# Reading mutations in a minibinder against ribulose-phosphate 3-epimerase

A phenylalanine on a surface helix marks this site on the target, ribulose-phosphate 3-epimerase. Together with a proline one turn away, it forms a nonpolar patch bordered by glutamates and lysines. Nothing here is measured: all structures and outcomes come from computational prediction.

Target sequence: MVQAKIAPSLLAGDFANLEKEVGRMLKYGSDWLHVDVMDAQFVPNLTIGPIVVKAMRNHYTKEEAFFDCHLMVIEPERYIDQLADAGASLFCFHYEATEKHEEIISRAHEKGMLVGCALKPKTPVEVILPFVEKLDMVLVMTVEPGKGGQSFMPECLPKVEFLRKKYPTLNVEVDGGLSLKTVDAAADAGANVIVAGTAVFHAQSPEEVISGLRNSVMKAQETKPWFK

Starting binder sequence: GGSLTPEEAKELIEYFRKLYEKYERKAKEDPANEFVYYQFQFTSRKSAEAVMEGDVEKAKKNMRILLMFKRKHPKLADKEAKKKLEVLNQ

Structure prediction before any mutation:
């Protein structure tokens, strides 16, 4: 049985105060910190890169902060060395951003990072089956990457449940529209890593939201879905 | 949303249960399309669960998702899904 992991998305935080935001999320009980790297080519927005990841790592050891780096960039293989040197914990690349999937997995592992592969909402889960057992995590997007204001897409959940049933120990992450209102659906489908941004950062009590998200995953893992 | 009579709810639940069983069988018979049938299975189950809970709007949402998956794979889809959505929309 996989552990529940709550990964607040720093995109919802104050980029002028990232060291403080990381510390706050760790104090409130998060497991991972979700770091969105966008290049304005794979998605329309431009965010941060390895220099900023390194700046955060200078304040927190790998034992203190797990950086779950979500690369919404074309040709992600170009950034393996830079993110490893910057202190990323997990290198998550998009399937759709490259043809060099197995090369990336091998190289990122050699550099000491965990490796994840993300799927856009319309990308079928079959595309990663040839190499999924080499991955440490699969990210099933529940909104289109790089766009704000999107609602959680429950049509992505068949991919989550398919992966959970076939790979019981795989980390399955969901990102997009996650909150106390939507987490039960994702958890019941088998997600164990929950990315949440504004639902955590803008809450009256981020700590209670993080705890609630974790409890939903733990409860789902104790119960069996009907039609299993 | 509208409400369902007990008879309408029973018929919808039976329809979705039969779809789930059909696609479970189809996935075994046609493993090259396993995930497509799984999408049909998953959304059929969620639609049935919503009807059993009395949540008509949730049932409509899941049924629209089922129809979307079927439009992507028309040779693998059943013919009755559109008619059942019309019952939910009344």
């Amino acid at each position: 049985m996989v552990q529940a992991k709550i990964a607040p998305s720093l995109l919802a935080g104050d980029f002028a105060n990232l060291e403080k935001e990381v510390g706050r999320m760790l104090k409130y009980g998060s497991d991972w910190l979700h770091v969105d790297v966008m290049d304005a080519q794979f998605v329309p927005n431009l965010t941060i890169g390895p220099i900023v990841v390194k700046a955060m790592r200078n304040h927190y050891t790998k034992e203190e902060a797990f950086f779950d780096c979500h690369l919404m960039v074309i040709e992600p293989e170009r950034y393996i060395d830079q993110l490893a040197d910057a202190g990323a914990s997990l290198f998550c690349f998009h399937y759709e951003a490259t043809e060099k999937h197995e090369e990336i997995i091998s190289r990122a592992h050699e550099k000491g990072m965990l490796v994840g592969c993300a799927l856009k909402p319309k990308t079928p889960v079959e595309v990663i089956l040839p190499f999924v057992e080499k991955l440490d995590m699969v990210l099933v997007m529940t909104v289109e990457p790089g766009k704000g204001g999107q609602s959680f897409m429950p049509e992505c959940l068949p991919k989550v449940e398919f992966l959970r049933k076939k790979y019981p120990t795989l980390n399955v992450e969901v990102d997009g529209g996650l909150s106390l209102k939507t987490v039960d659906a994702a958890a019941d489908a088998g997600a164990n890593v929950i990315v949440a941004g504004t639902a955590v950062f803008h809450a009256q009590s981020p700590e209670e939201v993080i705890s609630g998200l974790r409890n939903s995953v733990m409860k789902a893992q104790e119960t069996k879905p009907w039609f299993k | 949303g509208g409400s369902l009579t007990p008879e309408e709810a029973k018929e919808l639940i039976e329809y979705f249960r039969k779809l789930y069983e059909k696609y479970e069988r189809k996935a075994k018979e046609d493993p090259a399309n396993e995930f497509v049938y799984y999408q049909f299975q998953f959304t059929s189950r969620k639609s049935a669960e919503a009807v059993m809970e009395g949540d008509v709007e949730k049932a409509k949402k899941n049924m629209r998702i089922l129809l979307m998956f079927k439009r992507k794979h028309p040779k693998l889809a059943d013919k009755e899904a559109k008619k059942k959505l019309e019952v939910l929309n009344q």

The binder has 90 residues, so every residue numbered above 90 belongs to the target. Binder helix 2 lays F35, Y38 and F42 across the patch around target F162 and P158, flanked by salt bridges from binder E34 and R45. Helix 3 adds I65, M68 and F69 near target E155. Each mutant is made from and compared with the incumbent, the best design so far.

## F35R and Y38P

What do F35R and Y38P do to binding? They weaken predicted binding greatly, and the incumbent stays.

Binder F35 normally rests against target V125, E126, P158, K159 and F162, while Y38 lies against E161, F162 and K165. The mutant cannot be placed reliably, so its contacts are unknown. Arginine probably suits the nonpolar patch poorly, and proline, lacking a backbone NH, may disrupt helix 2.

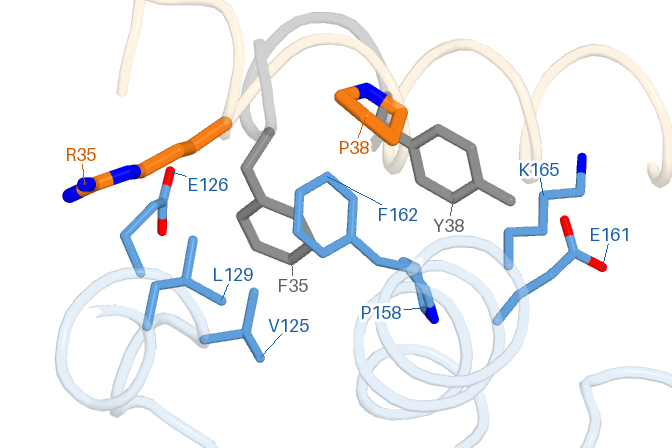
F35R and Y38P are laid onto the incumbent's pose, with old side chains gray, new ones orange, and target residues including P158 and F162 blue. Only one of the repeated predictions is pictured each time, with dashes for its possible hydrogen bonds; the discussion ignores those that don't recur across predictions.

## Y38M, Q39Y and R45M

With Y38M, Q39Y and R45M, would you expect a stronger or weaker binder? Much weaker, by prediction.

Binder Y38 hydrogen-bonds to target E161 and R45 forms a salt bridge with it; methionine can replace neither interaction. Tyrosine also adds bulk where Q39 only grazes target P158. No dependable bound structure emerges, and any of the three could be responsible.

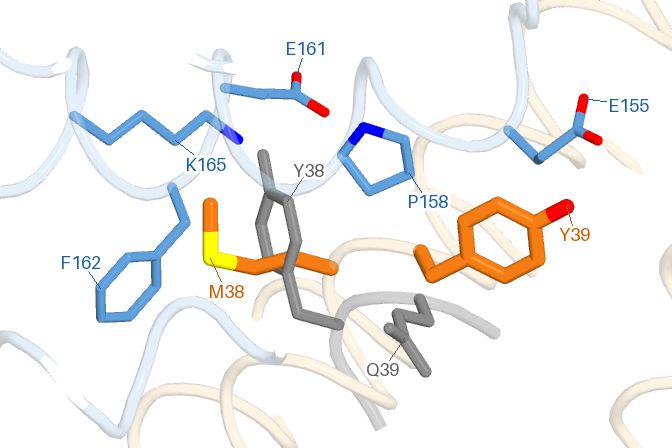
Y38M and Q39Y appear beside target P158, E161, F162 and K165.

## Y20K, Y38R and F42L

Any binding penalty from Y20K, Y38R and F42L? Yes, a large predicted one.

Binder Y20, on helix 1, has no consistent target contact, but F42 covers target L157, P158 and E161. Leucine offers less surface there, and arginine at 38 would bring positive charge near target K165. Losing both interface rings is a plausible cause, though the mutant's placement is uncertain.

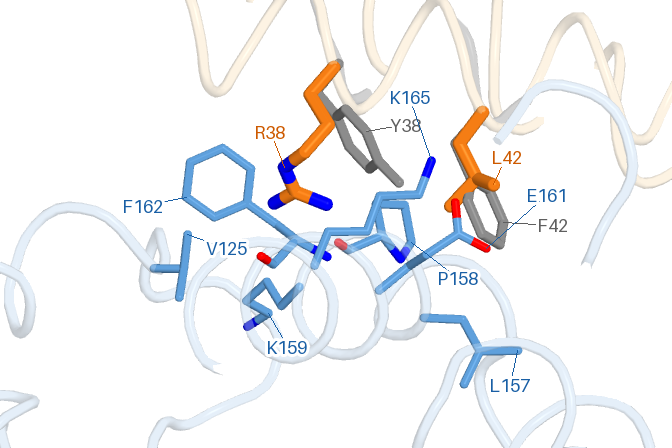
Y38R and F42L are overlaid on the incumbent's pose near target L157, P158, F162 and K165.

## F35Q and F42L

How does binding respond to F35Q and F42L? It is predicted to weaken sharply.

Both binder rings touch target P158 in the incumbent, and aromatic faces generally pair well with proline. A polar glutamine and a smaller leucine may fail to reproduce that fit, although there is no trustworthy complex to inspect.

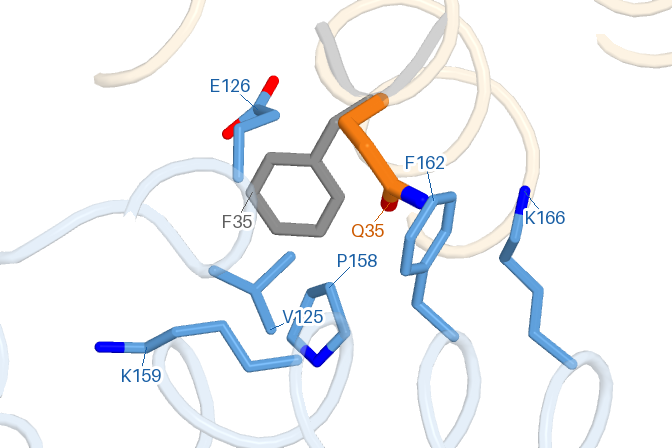
F35Q is overlaid on the incumbent's pose among target V125, E126, P158, K159 and F162.

## Q39S, F42Y and M68A

Would Q39S, F42Y and M68A make a stronger or weaker binder? Far weaker in the model, so the starting design remains the incumbent.

Serine shortens a side chain that just reaches target P158, alanine removes the one lying against target E155, and tyrosine adds a hydroxyl to the ring beside target L157. Lost packing or an awkward polar group could each contribute, but the new contacts are unresolved.

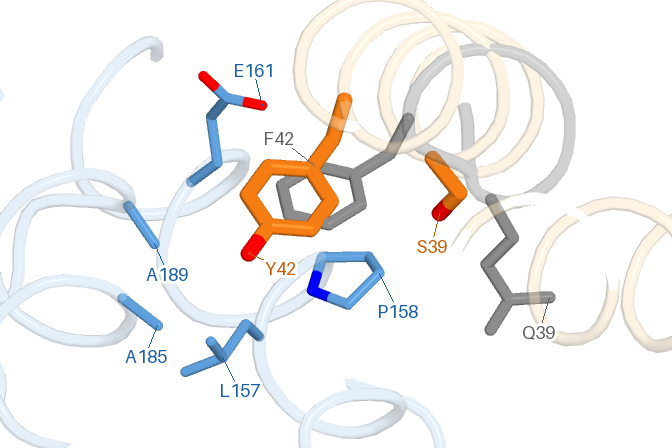
F42Y and Q39S are shown with target L157, P158, E161 and A189.

## Y38F

Does Y38F carry a binding penalty? None; it brings a large predicted bonus, and this mutant becomes the incumbent.

Removing the hydroxyl costs the binder a hydrogen bond to target E161. Yet F38 still lies against E161, F162 and K165, and now reaches P158 too. A surface hydrogen bond often earns little because water competes for both partners, and the plain ring may settle more closely onto the patch. As the only mutation, Y38F gets the credit.

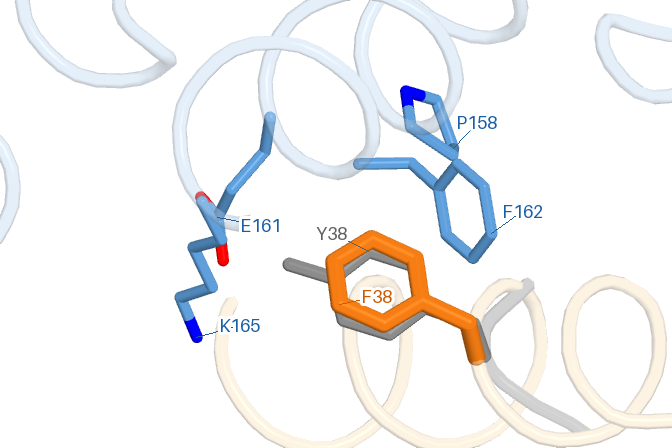
Y38F is shown against target P158, E161, F162 and K165.

## F42Y, F69Y and R71K

What do F42Y, F69Y and R71K do to binding? They weaken it severely in the prediction and are not kept.

Binder Y42 retains the contacts with target L157, P158 and E161. Position 69 trades packing against target P158 for a hydrogen bond to the E155 backbone, while position 71 has no lasting contact either way. The contacts hardly explain so large a loss; stripping water from the new hydroxyls is one possible cost.

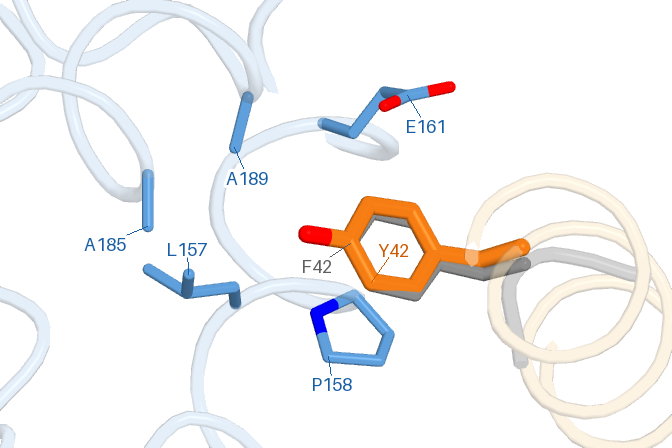
F42Y appears with target L157, P158, E161, A185 and A189.

## F35Y, R45K and I65Q

If F35Y, R45K and I65Q are made, is the binder stronger or weaker? It is computed to be much weaker.

These mutations add a hydroxyl to the ring beside target V125 and F162, shorten the salt-bridge partner of E161, and put a polar amide where isoleucine meets E155. The mutant has no reliable docking, so the blame cannot be divided.

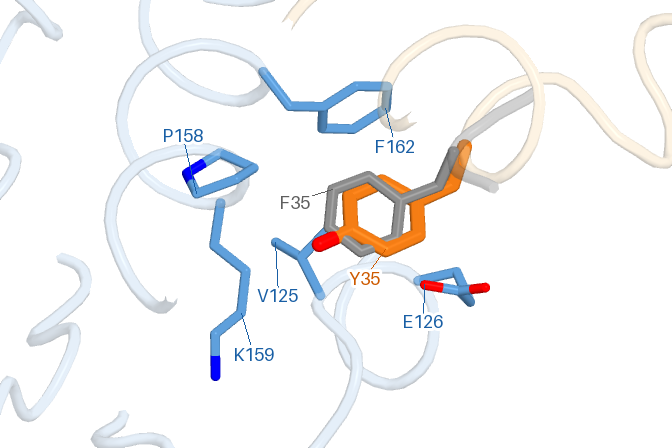
F35Y is drawn among target V125, E126, P158, K159 and F162.

## F38Y and F69L

Is there a binding cost to F38Y and F69L? Yes, a heavy predicted cost.

Both binder phenylalanines contact target P158 in the incumbent, whereas the mutant's position is unclear. Restoring tyrosine undoes the favorable Y38F mutation and probably explains some of the loss. Removing the ring at 69 may add to it.

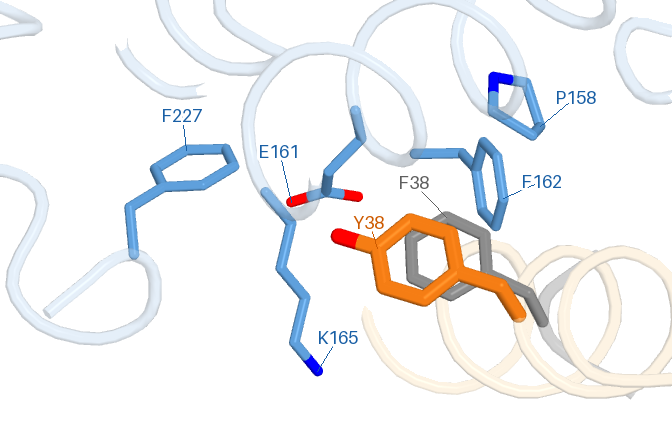
F38Y is shown with target P158, E161, F162, K165 and F227.

## K61E and K72E

What happens to binding with K61E and K72E? Predicted binding strengthens, and both join F38 in the new incumbent.

Neither lysine on binder helix 3 holds a target contact. Now E61 rests against target P154, and E72 brushes target K122. Reversing the charge near that lysine may turn repulsion into attraction, although neither mutation is tested alone.

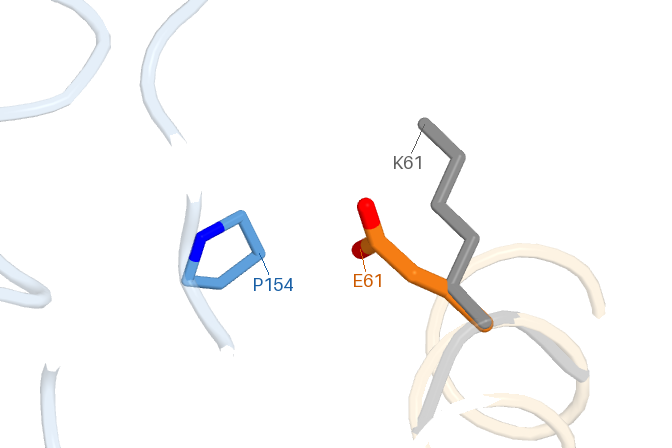
K61E appears next to target P154.

## E34N, E61Q and I65L

Would you call the mutant with E34N, E61Q and I65L stronger or weaker? Weaker, as modelled, so the incumbent holds.

Binder N34 loses the salt bridge to target K166 and only skims F162. Q61 lets go of target P154, while L65 preserves isoleucine's contacts with P154 and E155. The two lost glutamates therefore seem the likelier cause.

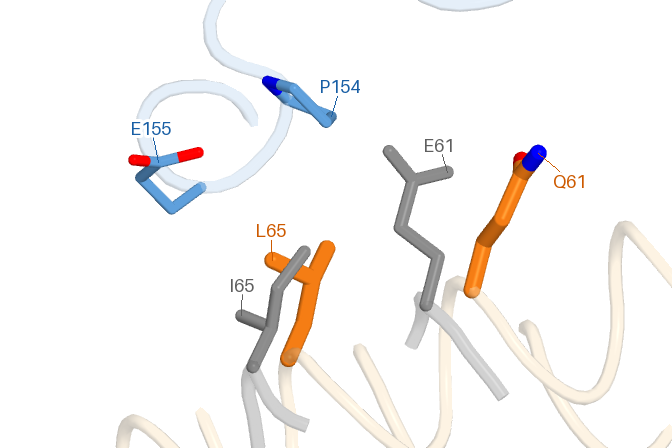
I65L and E61Q are drawn beside target P154 and E155.

## F42R, R45K and F69Y

Any penalty to binding from F42R, R45K and F69Y? Yes, the computed penalty is large.

Arginine puts charge where binder F42 covers target L157 and P158. Lysine changes the reach toward target E161, and tyrosine adds polarity beside E155 and P158. With no convincing bound arrangement, poorer nonpolar packing remains an inference.

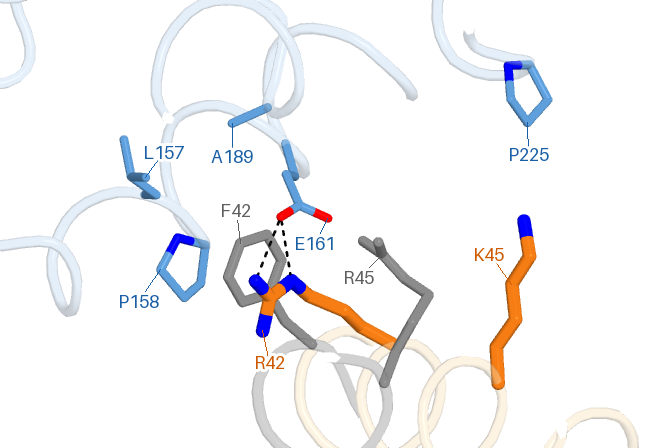
F42R and R45K are shown near target L157, P158 and E161.

## A32K, K70M and N89S

What do A32K, K70M and N89S do to binding? They strengthen it in the model, and all three pass into the incumbent.

These binder positions lie in a loop, helix 3 and helix 4, respectively. None keeps a target contact before or after, so their contacts do not explain the gain. An indirect effect on the binder's shape is possible.

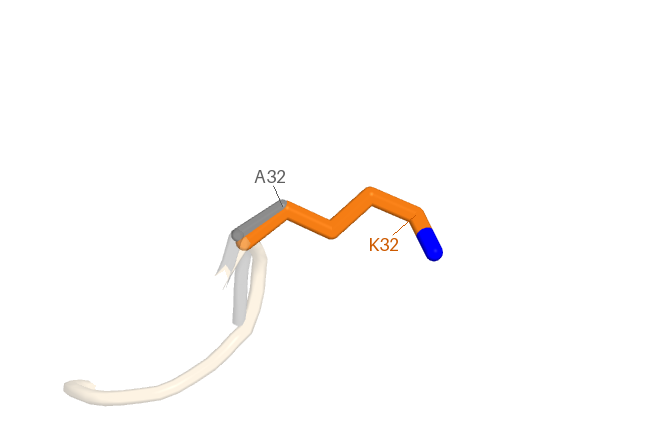
A32K is shown with no target residue near enough to draw.

## P6E

Does P6E give a stronger or weaker binder? Neither; predicted binding is comparable, and the incumbent keeps P6.

This position on binder helix 1 has no regular contact with the target as either proline or glutamate, which fits the neutral result.

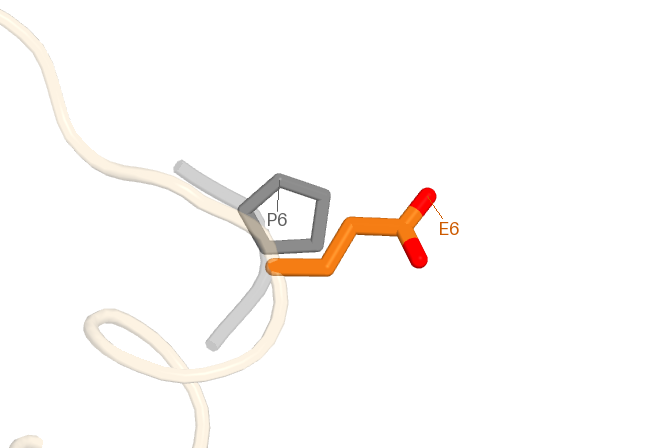
P6E is shown without target residues, as none lies close enough.

## E34K and F38L

Do E34K and F38L come with a binding penalty? Yes, a steep one is predicted.

Binder K34 gives up the salt bridge to target K166, which it may now repel, and scarcely reaches F162. L38 keeps F162 but loses target P158, E161 and K165. Leucine is nonpolar, yet it appears to lack the breadth to span this surface.

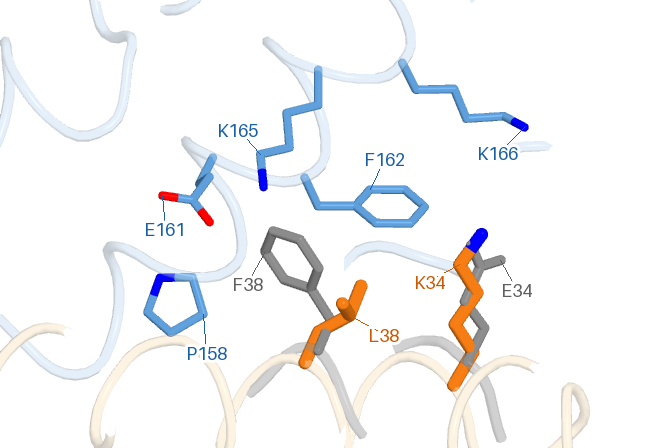
F38L and E34K appear with target P158, E161, F162, K165 and K166.

## E34M, I65Y and M68R

How do E34M, I65Y and M68R affect binding? They greatly weaken predicted binding, and the incumbent stays.

Binder M34 still lies against target F162 but cannot pair with K166. Y65 retains contact with target P154 and E155, and R68 replaces packing against E155 with a salt bridge. That new bridge does not rescue the mutant; the lost one or the bulk at 65 may matter more.

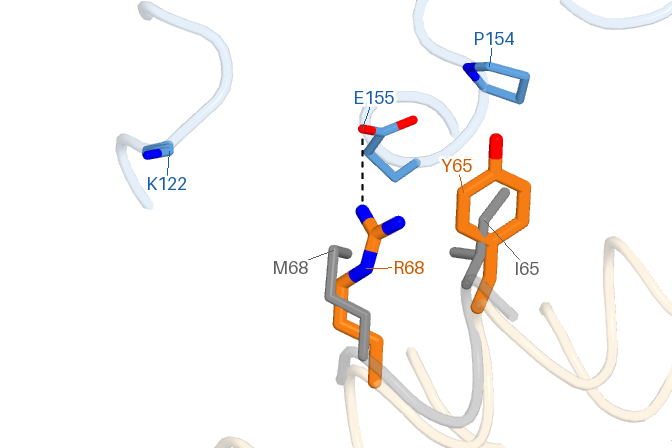
I65Y and M68R are drawn with target K122, P154 and E155.

## The resulting design

The best design overall carries A32K, Y38F, K61E, K70M, K72E and N89S. It ranks far above the start, with a confidently predicted interface.

Final sequence: GGSLTPEEAKELIEYFRKLYEKYERKAKEDPKNEFVYFQFQFTSRKSAEAVMEGDVEKAKENMRILLMFMREHPKLADKEAKKKLEVLSQ

In this complex, binder E72 forms a salt bridge with target K122. Binder R45, A48, E49 and M52 gather against W226 in a target loop, with E49 also hydrogen-bonding to it, and binder Y20 meets target F227. None of the mutants isolates the value of these contacts.

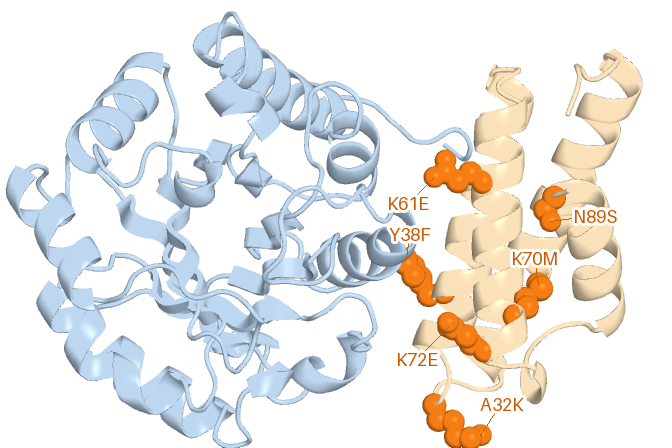
The whole final complex shows the target in pale blue, the binder in pale orange, and side chains that differ from the start as orange spheres.

## What this target wants from a binder

The predictions favor phenylalanines at binder positions 35, 38, 42 and 69, covering the patch around target P158 and F162. The evidence is clearest at 38, since the others change only in combination. Nonpolar I65 and M68 extend the interface toward target P154 and E155.

Around that core, the predictions favor complementary charges: glutamate at 34 for target K166, arginine at 45 for target E161 and, more tentatively, glutamate at 72 for target K122. They disfavor mutants that add hydroxyls to the core rings, replace those rings with smaller or charged side chains, put proline in helix 2, or give up the acid at 34.